# Side-chain replacements in a minibinder against a Chryseolinea adhesin domain

The target is the head GIN domain of a putative auto-transporter adhesin from Chryseolinea.

Target sequence: MTTLFRILALIALLYLTEGIQKAVGQPVKQARSVKFFENVVLETSDHTVVQIHECKTAGVAIKADAAWIDKIKTSVSGTTLTVHVDEKNADDGNVEICIQLPILRKISLNGGGYVQVIDGNLGADLETSITGGGRIKFEEKSHVQNLFGRVSGGGTVEALNLMSEKASILIVGGGEVMLQVHEALEGKIIGGGNILYEGDPQVSSQISGGGRVASRYSLFPAL

Starting binder sequence: SDEEEIARLFAELVRAHERVHDFVDAHGLGPYTPEQQAEFNRLYREWSAAGRAFFRRRREVRAR

Predicted starting complex, target first:
């Protein structure tokens, strides 16, 4: 009697201890069943890292603390994937999201975090936008015909490895866009943001505030 | 083929861009000597020309 009760109590304590360890910091991975998409909307936090890859099949995988992973919502409406990370408390763990798709046409980052477009079959046109303080970086050498960029807030788009024929960029606030453009750049800034370009495009700009549209390098014609 | 030509022009564009970045990695953003400035300008113009060639050919192929 007493010995059996003590054994059952120890077994129950081990289950409780295991549950606590899982909640505190044991990350889990979860594949999400999603329909086809070509557009990505991320509603994410500063602790979120997103990687985007080219793949024949659309897919989403998430790595997060077991206590948090069910608070990360994924859905597809039309051809738009939305990933939403719920409001966090002070104990929020890191969130890693891997997204794969055949062609990326639009990436929107609403909030914080860091989005890496690792590789991709980009369409002829790409829309990239940030609302908030997050960061989007295009890592592998790639190209588009038209790049449309928008930053509202203090976020950063790093697109130096994305070779664009034409680009149209809007910044509202203090954000930054760095890009490579070869034929034409239209830039608009409201506030103190920066559009920094490489290439030798025709440049048209409208600046209201202390921002700038400038070459990343001083090219001095004819010495 | 058109695809092979596009890939070749893109590889040339990528290489030209890397040469500009390699120069900046080696010499910083300036100030440059007159010789360094002439070399930077040459690398930048070569890159600009490679970009225009690539995107011109892309447009021609898409228009077919």
């Amino acid at each position: 009697m007493t010995t059996l009760f003590r054994i059952l109590a120890l077994i129950a304590l081990l289950y409780l201890t295991e549950g606590i360890q899982k909640a505190v910091g044991q990350p889990v991975k979860q594949a999400r069943s999603v329909k086809f998409f070509e557009n990505v909307v991320l509603e994410t936090s500063d602790h979120t890292v997103v990687q985007i890859h080219e793949c024949k099949t659309a897919g989403v995988a998430i790595k997060a603390d077991a206590a948090w992973i069910d608070k990360i919502k994924t859905s597809v409406s039309g051809t738009t994937l939305t990933v939403h990370v719920d409001e966090k408390n002070a104990d929020d763990g890191n969130v890693e999201i891997c997204i794969q798709l055949p062609i990326l046409r639009k990436i929107s980052l609403n909030g914080g975090g860091y989005v890496q477009v690792i590789d991709g079959n980009l369409g002829a046109d790409l829309e990239t936008s940030i609302t908030g303080g997050g960061r989007i970086k295009f890592e592998e050498k790639s190209h588009v015909q038209n790049l449309f960029g928008r930053v509202s807030g203090g976020g950063t788009v790093e697109a130096l490895n994305l070779m664009s024929e034409k680009a149209s960029i809007l910044i509202v606030g203090g954000g930054e866009v760095m890009l490579q453009v070869h034929e034409a750049l239209e830039g608009k800034i409201i506030g103190g943001g920066n559009i920094l370009y490489e290439g030798d495009p025709q440049v048209s700009s409208q600046i209201s505030g202390g921002g700038r549209v400038a070459s990343r390098y001083s090219l001095f014609p004819a010495l | 083929s058109d695809e092979e030509e596009i890939a070749r022009l893109f590889a040339e564009l990528v290489r030209a861009h890397e040469r500009v970045h390699d120069f900046v990695d080696a010499h910083g953003l300036g100030p440059y000597t007159p010789e360094q400035q002439a070399e930077f300008n040459r690398l930048y113009r070569e890159w600009s020309a490679a970009g225009r060639a690539f995107f011109r050919r892309r447009r021609e192929v898409r228009a077919r």

All structures and binding effects described here are predictions, and none has been measured.

## Trial 1: F55L

Leucine replaces Phe55, which lies in the binder's second helix against target Met163, Ser164, Glu165 and His182. The variant is predicted to bind far more loosely than the parent sequence, here the starting design. No reliable bound structure emerges, so contacts cannot explain the loss.

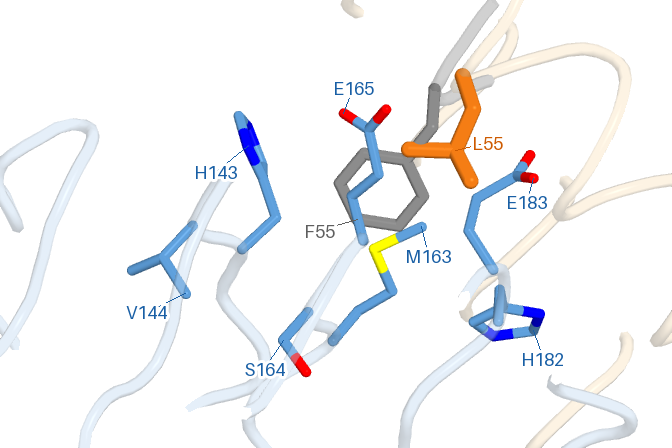
F55L near target Met163, Glu165 and His182, with the old side chain gray, the new one orange and target residues blue. In every panel, a dashed line is a polar contact in that particular model; the description keeps to bonds found in a majority of the models.

## Trial 2: S48H

Histidine replaces Ser48, a second-helix residue that grazes target Asp200. Predicted affinity falls relative to the parent sequence. His48 rests against Asp200, and binder Arg62 gains packing with target Gln145. The added contacts do not explain the decline, although the ring may be too bulky here.

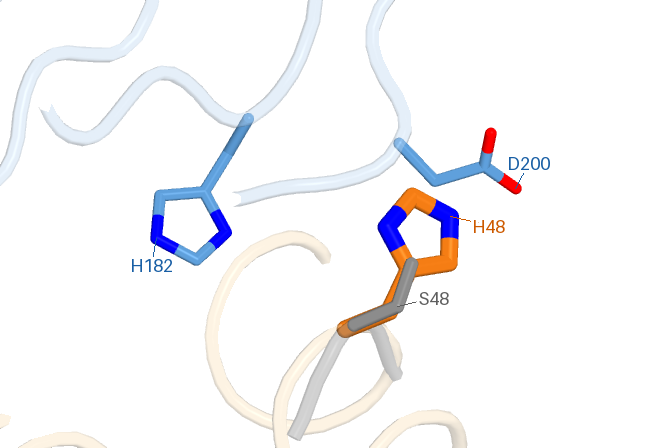
S48H beside target His182 and Asp200.

## Trial 3: R58M

Arg58, in the second helix against target His143, becomes methionine. With this replacement the binder is expected to bind better, and the variant becomes the parent sequence. Met58 keeps the His143 contact, while binder Arg62 gains packing with target Gln145 and a salt bridge to Glu165. An uncharged, flexible chain may suit the histidine ring better than arginine does.

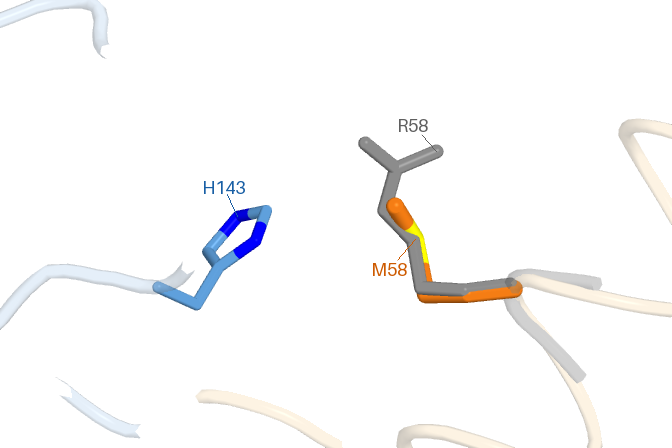
R58M beside target His143.

## Trial 4: E18D+S48V

Glu18, in the first helix against target Lys141, becomes aspartate, and Ser48, which skims target His182 and Asp200, becomes valine. Computed affinity goes up, and both replacements are carried forward. Asp18 forms a salt bridge with Lys141, and Val48 sits against Asp200. Binder Phe40 also reaches target Phe220, and binder Arg52 forms a salt bridge with Asp200. This trial alone cannot apportion the gain.

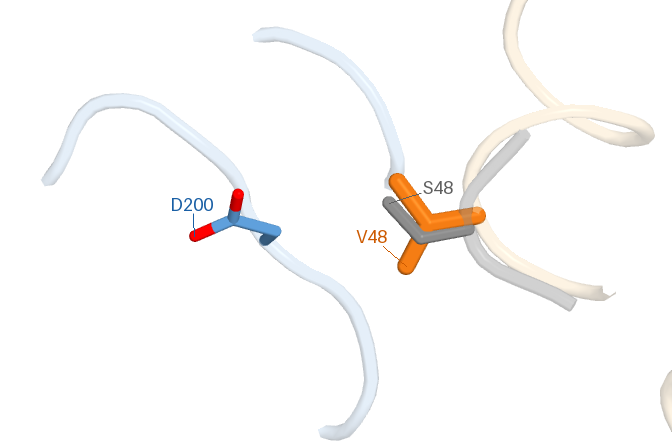
S48V beside target Asp200.

## Trial 5: E3A

Alanine replaces Glu3, which lies early in the first helix and has no persistent target contact. The predicted effect is neutral, and the parent sequence is retained. Ala3 also makes no lasting contact, which probably explains the indifference.

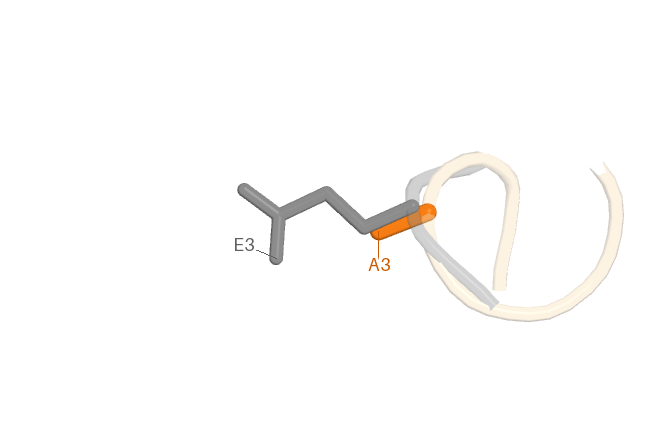
E3A, with no target residue close enough to be drawn.

## Trial 6: W47Y

Tyrosine replaces Trp47, a second-helix residue that hydrogen-bonds to target Gln180 and lies against it, His182, Glu198 and Gly199. The variant is predicted to bind more tightly and becomes the parent sequence.

Tyr47 preserves these contacts and adds a hydrogen bond to the Gly199 backbone. Binder Val20 and Tyr44 gain contact with target Tyr217 and Leu219, respectively, while binder His17 and Phe40 lose contact with target Met163 and Phe220. A smaller ring bearing a hydroxyl plausibly fits this polar patch better.

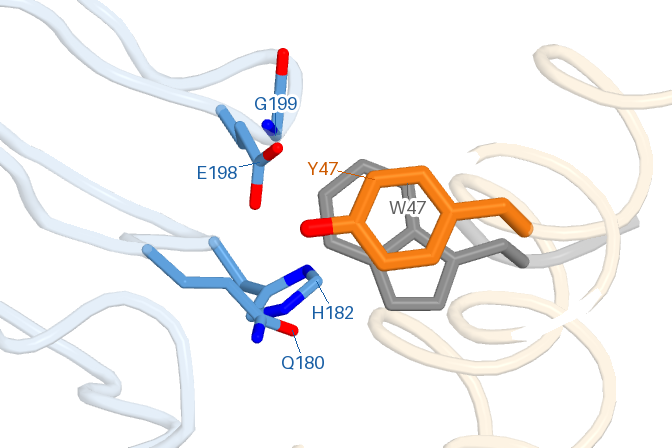
W47Y among target Gln180, His182, Glu198 and Gly199.

## Trial 7: Y44T+R62L

Threonine and leucine replace two second-helix residues. Tyr44 touches target Gly199, Tyr217 and Leu219 and hydrogen-bonds to the Gly199 backbone, while Arg62 touches target Gln145 and forms a salt bridge with Glu165. Modelled affinity falls steeply, and neither replacement is kept. The variant cannot be placed on the target with confidence. Removing both an aromatic ring and a charge pair may be responsible, but their effects are not separated.

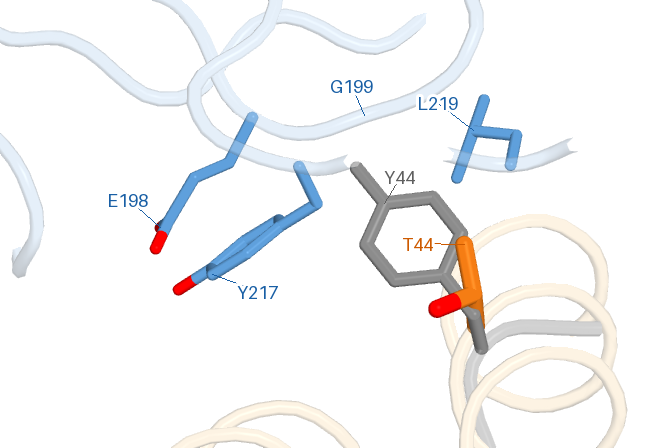
Y44T, with the variant laid onto the earlier design's pose, near target Glu198, Gly199, Tyr217 and Leu219.

## Trial 8: R62Y

Binder Arg62, the partner of target Gln145 and Glu165, becomes tyrosine. With this change the binder is expected to bind less well than the parent sequence. Tyr62 finds no stable contact, and binder Tyr47 loses its bond to the target Gly199 backbone, although binder His17 gains a hydrogen bond to target Lys141. The missing salt bridge is a likely cause.

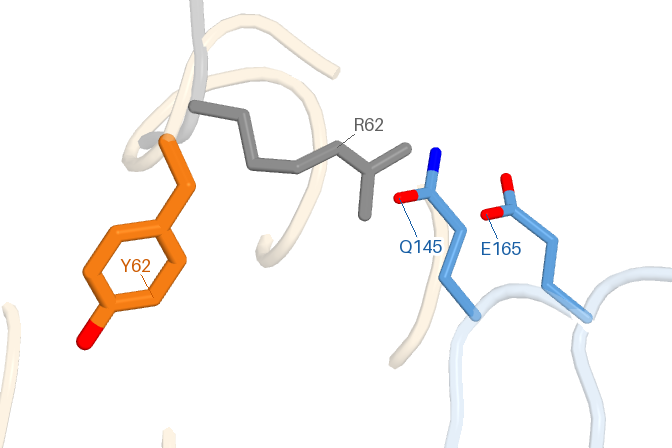
R62Y near target Gln145 and Glu165.

## Trial 9: F55V

Valine replaces binder Phe55, which covers target Met163, Ser164, Glu165 and His182. Computed affinity is essentially flat, and the parent sequence keeps phenylalanine.

Val55 reaches only Met163 and Glu165. Binder Tyr47 gains a hydrogen bond to His182, and binder Phe54 meets Met163. Meanwhile, binder Phe10 and Met58 lose packing with target Met163 and His143, and binder His17 loses its hydrogen bond to target Gln180. These shifts may offset one another, but they do not explain why valine is tolerated when leucine, in the starting design, is not.

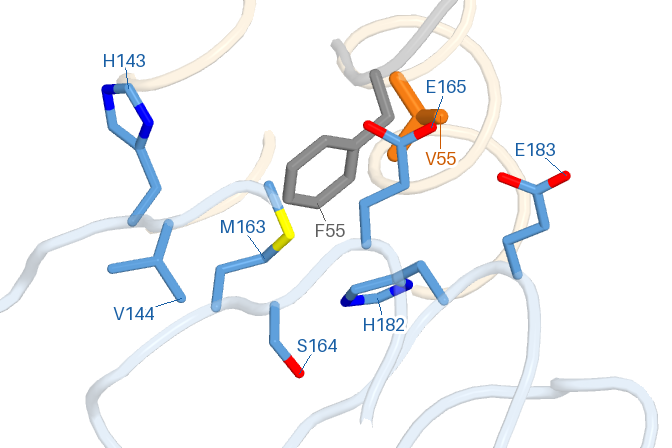
F55V near target Met163, Ser164, Glu165 and His182.

## Trial 10: D18E

Binder Asp18, salt-bridged to target Lys141, reverts to glutamate. The predicted verdict is neutral, and Asp18 stays. Glu18 touches Lys141 without the salt bridge, suggesting that this bridge adds little and that S48V supplies most of the gain in trial 4.

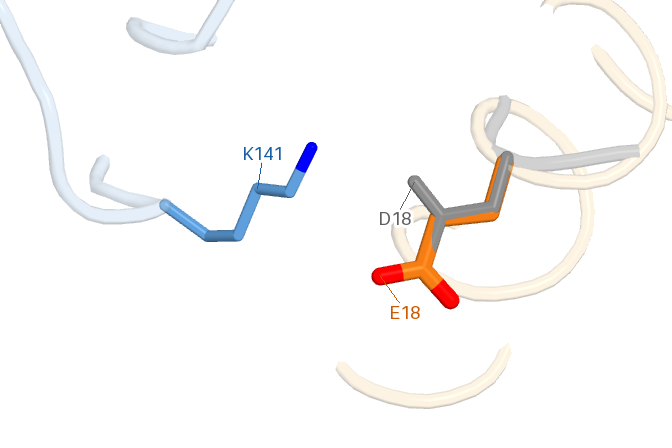
D18E beside target Lys141.

## Trial 11: F55M+R62G

Methionine replaces binder Phe55 at target Met163, Ser164, Glu165 and His182, and glycine replaces binder Arg62 at target Gln145 and Glu165. Binding is predicted to be looser than for the parent sequence. Met55 keeps all four partners, whereas Gly62 holds neither of its own. Loss of the arginine would fit trial 8, and glycine can destabilize a helix, but neither replacement is tested alone.

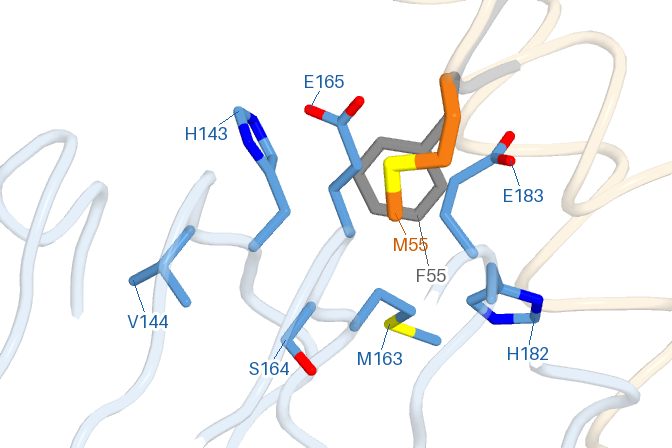
F55M near target Met163, Ser164, Glu165 and His182.

## Trial 12: H21F

Phenylalanine replaces His21, a first-helix residue that rests on target Glu198 and hydrogen-bonds to it and Tyr217. Predicted affinity drops below that of the parent sequence. Phe21 still touches Glu198 but forms neither bond, so the ring nitrogens of histidine appear to matter.

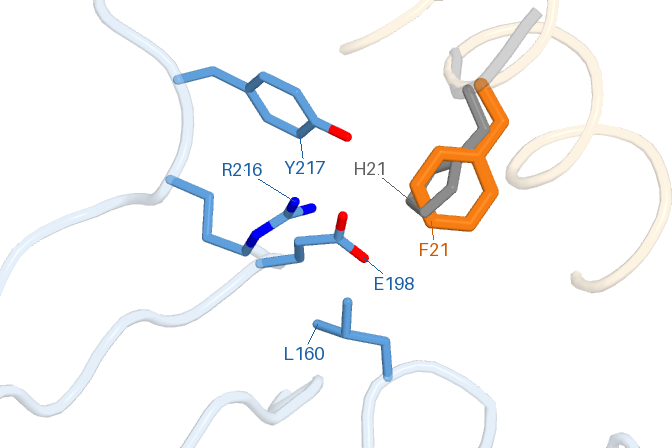
H21F near target Glu198 and Tyr217.

## Trial 13: H17E

His17, in the first helix, lies against target Gln180 and hydrogen-bonds to it and Glu198. If it becomes glutamate, the binder is expected to bind worse than the parent sequence. Glu17 keeps a bond to Gln180 and forms a salt bridge with target Lys141, but binder Asp18 loses its own bridge to that lysine. Binder Val20 and Tyr47 also lose packing with target Tyr217 and Glu198. The new carboxylate lies close to Glu198, and repulsion probably contributes.

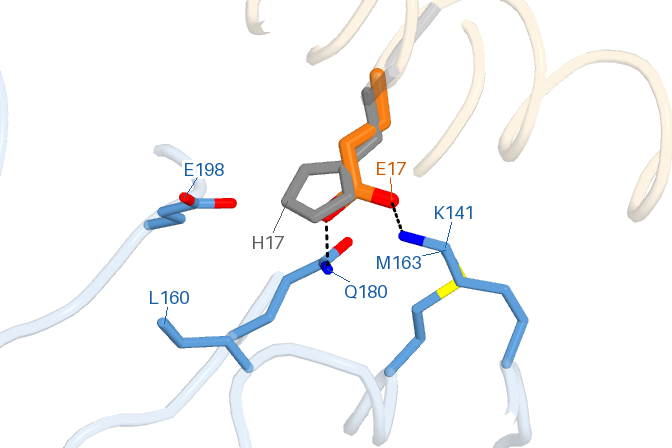
H17E among target Lys141, Gln180 and Glu198.

## Trial 14: H17K+R62H

Lysine replaces binder His17 at target Gln180 and Glu198, and histidine replaces binder Arg62 at target Gln145 and Glu165. Computed affinity is down against the parent sequence. Lys17 touches Gln180 and trades the hydrogen bonds for a salt bridge to Glu198. His62 hydrogen-bonds to Gln145 but lacks the Glu165 bridge. Binder Tyr47 loses its Glu198 packing and its bond to target Gly199. Either replacement could account for the decline.

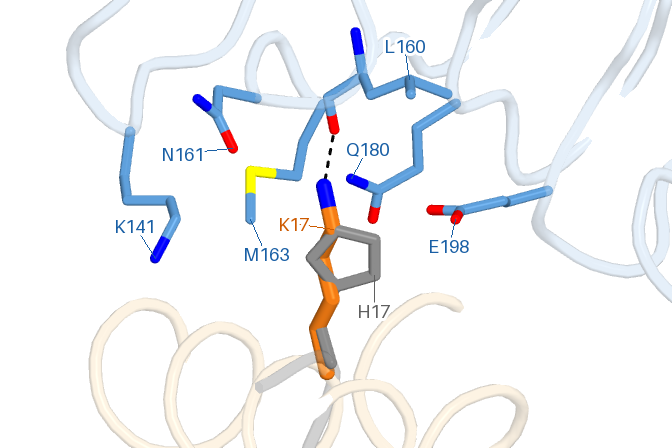
H17K among target Lys141, Gln180 and Glu198.

## Trial 15: F40N+M58H

In the second helix, asparagine replaces Phe40, which lies against target Tyr217 and Leu219, and histidine replaces Met58, which touches target His143. The predicted effect is unfavorable relative to the parent sequence. Asn40 only brushes target Ser218, while His58 retains His143. Lost hydrophobic contact at position 40 is a plausible cause, though it is not isolated.

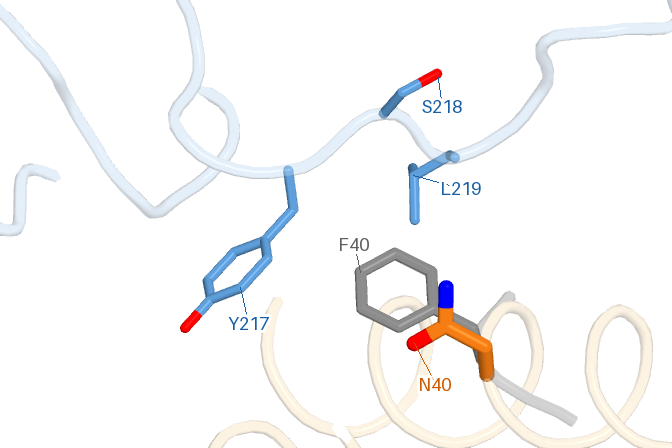
F40N near target Tyr217, Ser218 and Leu219.

## Trial 16: L13Y

Tyrosine replaces Leu13, a first-helix residue resting on target Met163. The variant is predicted to bind more weakly than the parent sequence. Tyr13 keeps Met163, touches target His182 and hydrogen-bonds to it and Gln180, while binder Val14 and His17 also reach Met163. These gains do not explain the outcome, although burying a larger, polar group may carry a cost.

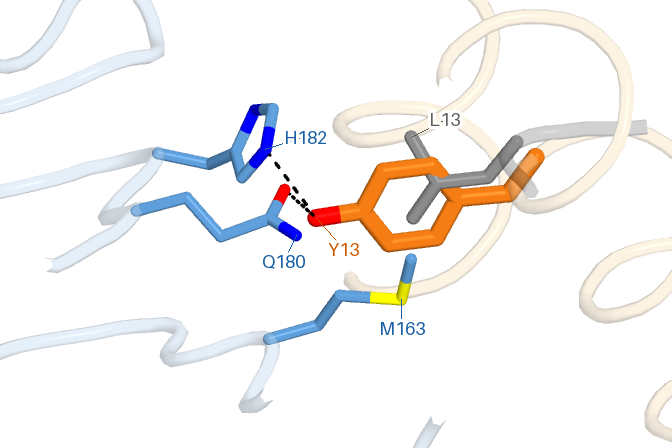
L13Y near target Met163, Gln180 and His182.

## E18D+W47Y+S48V+R58M

The best design is the variant from trial 6, which carries these four replacements. It has a confidently modelled interface and is predicted to bind far better than the starting design.

Final binder sequence: SDEEEIARLFAELVRAHDRVHDFVDAHGLGPYTPEQQAEFNRLYREYVAAGRAFFRRMREVRAR

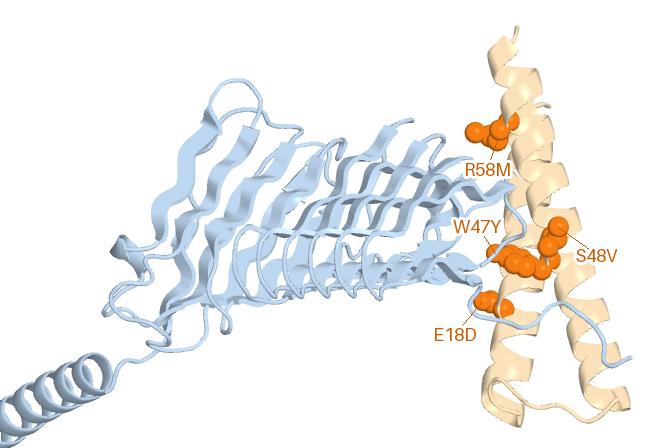
The final complex, with the target pale blue, the binder pale orange and side chains that differ from the start as orange spheres.

The predictions favor hydrogen-bonding rings around target Gln180, Glu198 and Gly199, supplied by binder His17, His21 and Tyr47. They also favor compact valine at binder position 48 against target Asp200, methionine at 58 against target His143, leucine at 13 against target Met163, and arginine at 62 to pair with target Glu165. Aromatic binder residues at 40 and 44 appear useful over target Tyr217 and Leu219, although that evidence comes only from paired replacements.

Binder position 3 tolerates alanine, and 18 accepts either acidic residue. Position 55 needs caution, since phenylalanine and valine fare alike but leucine fares poorly. The predictions disfavor a negative charge beside target Glu198, a nonpolar ring at binder position 21, loss of Arg62, and the larger rings tried at 13 and 48, even where these add contacts.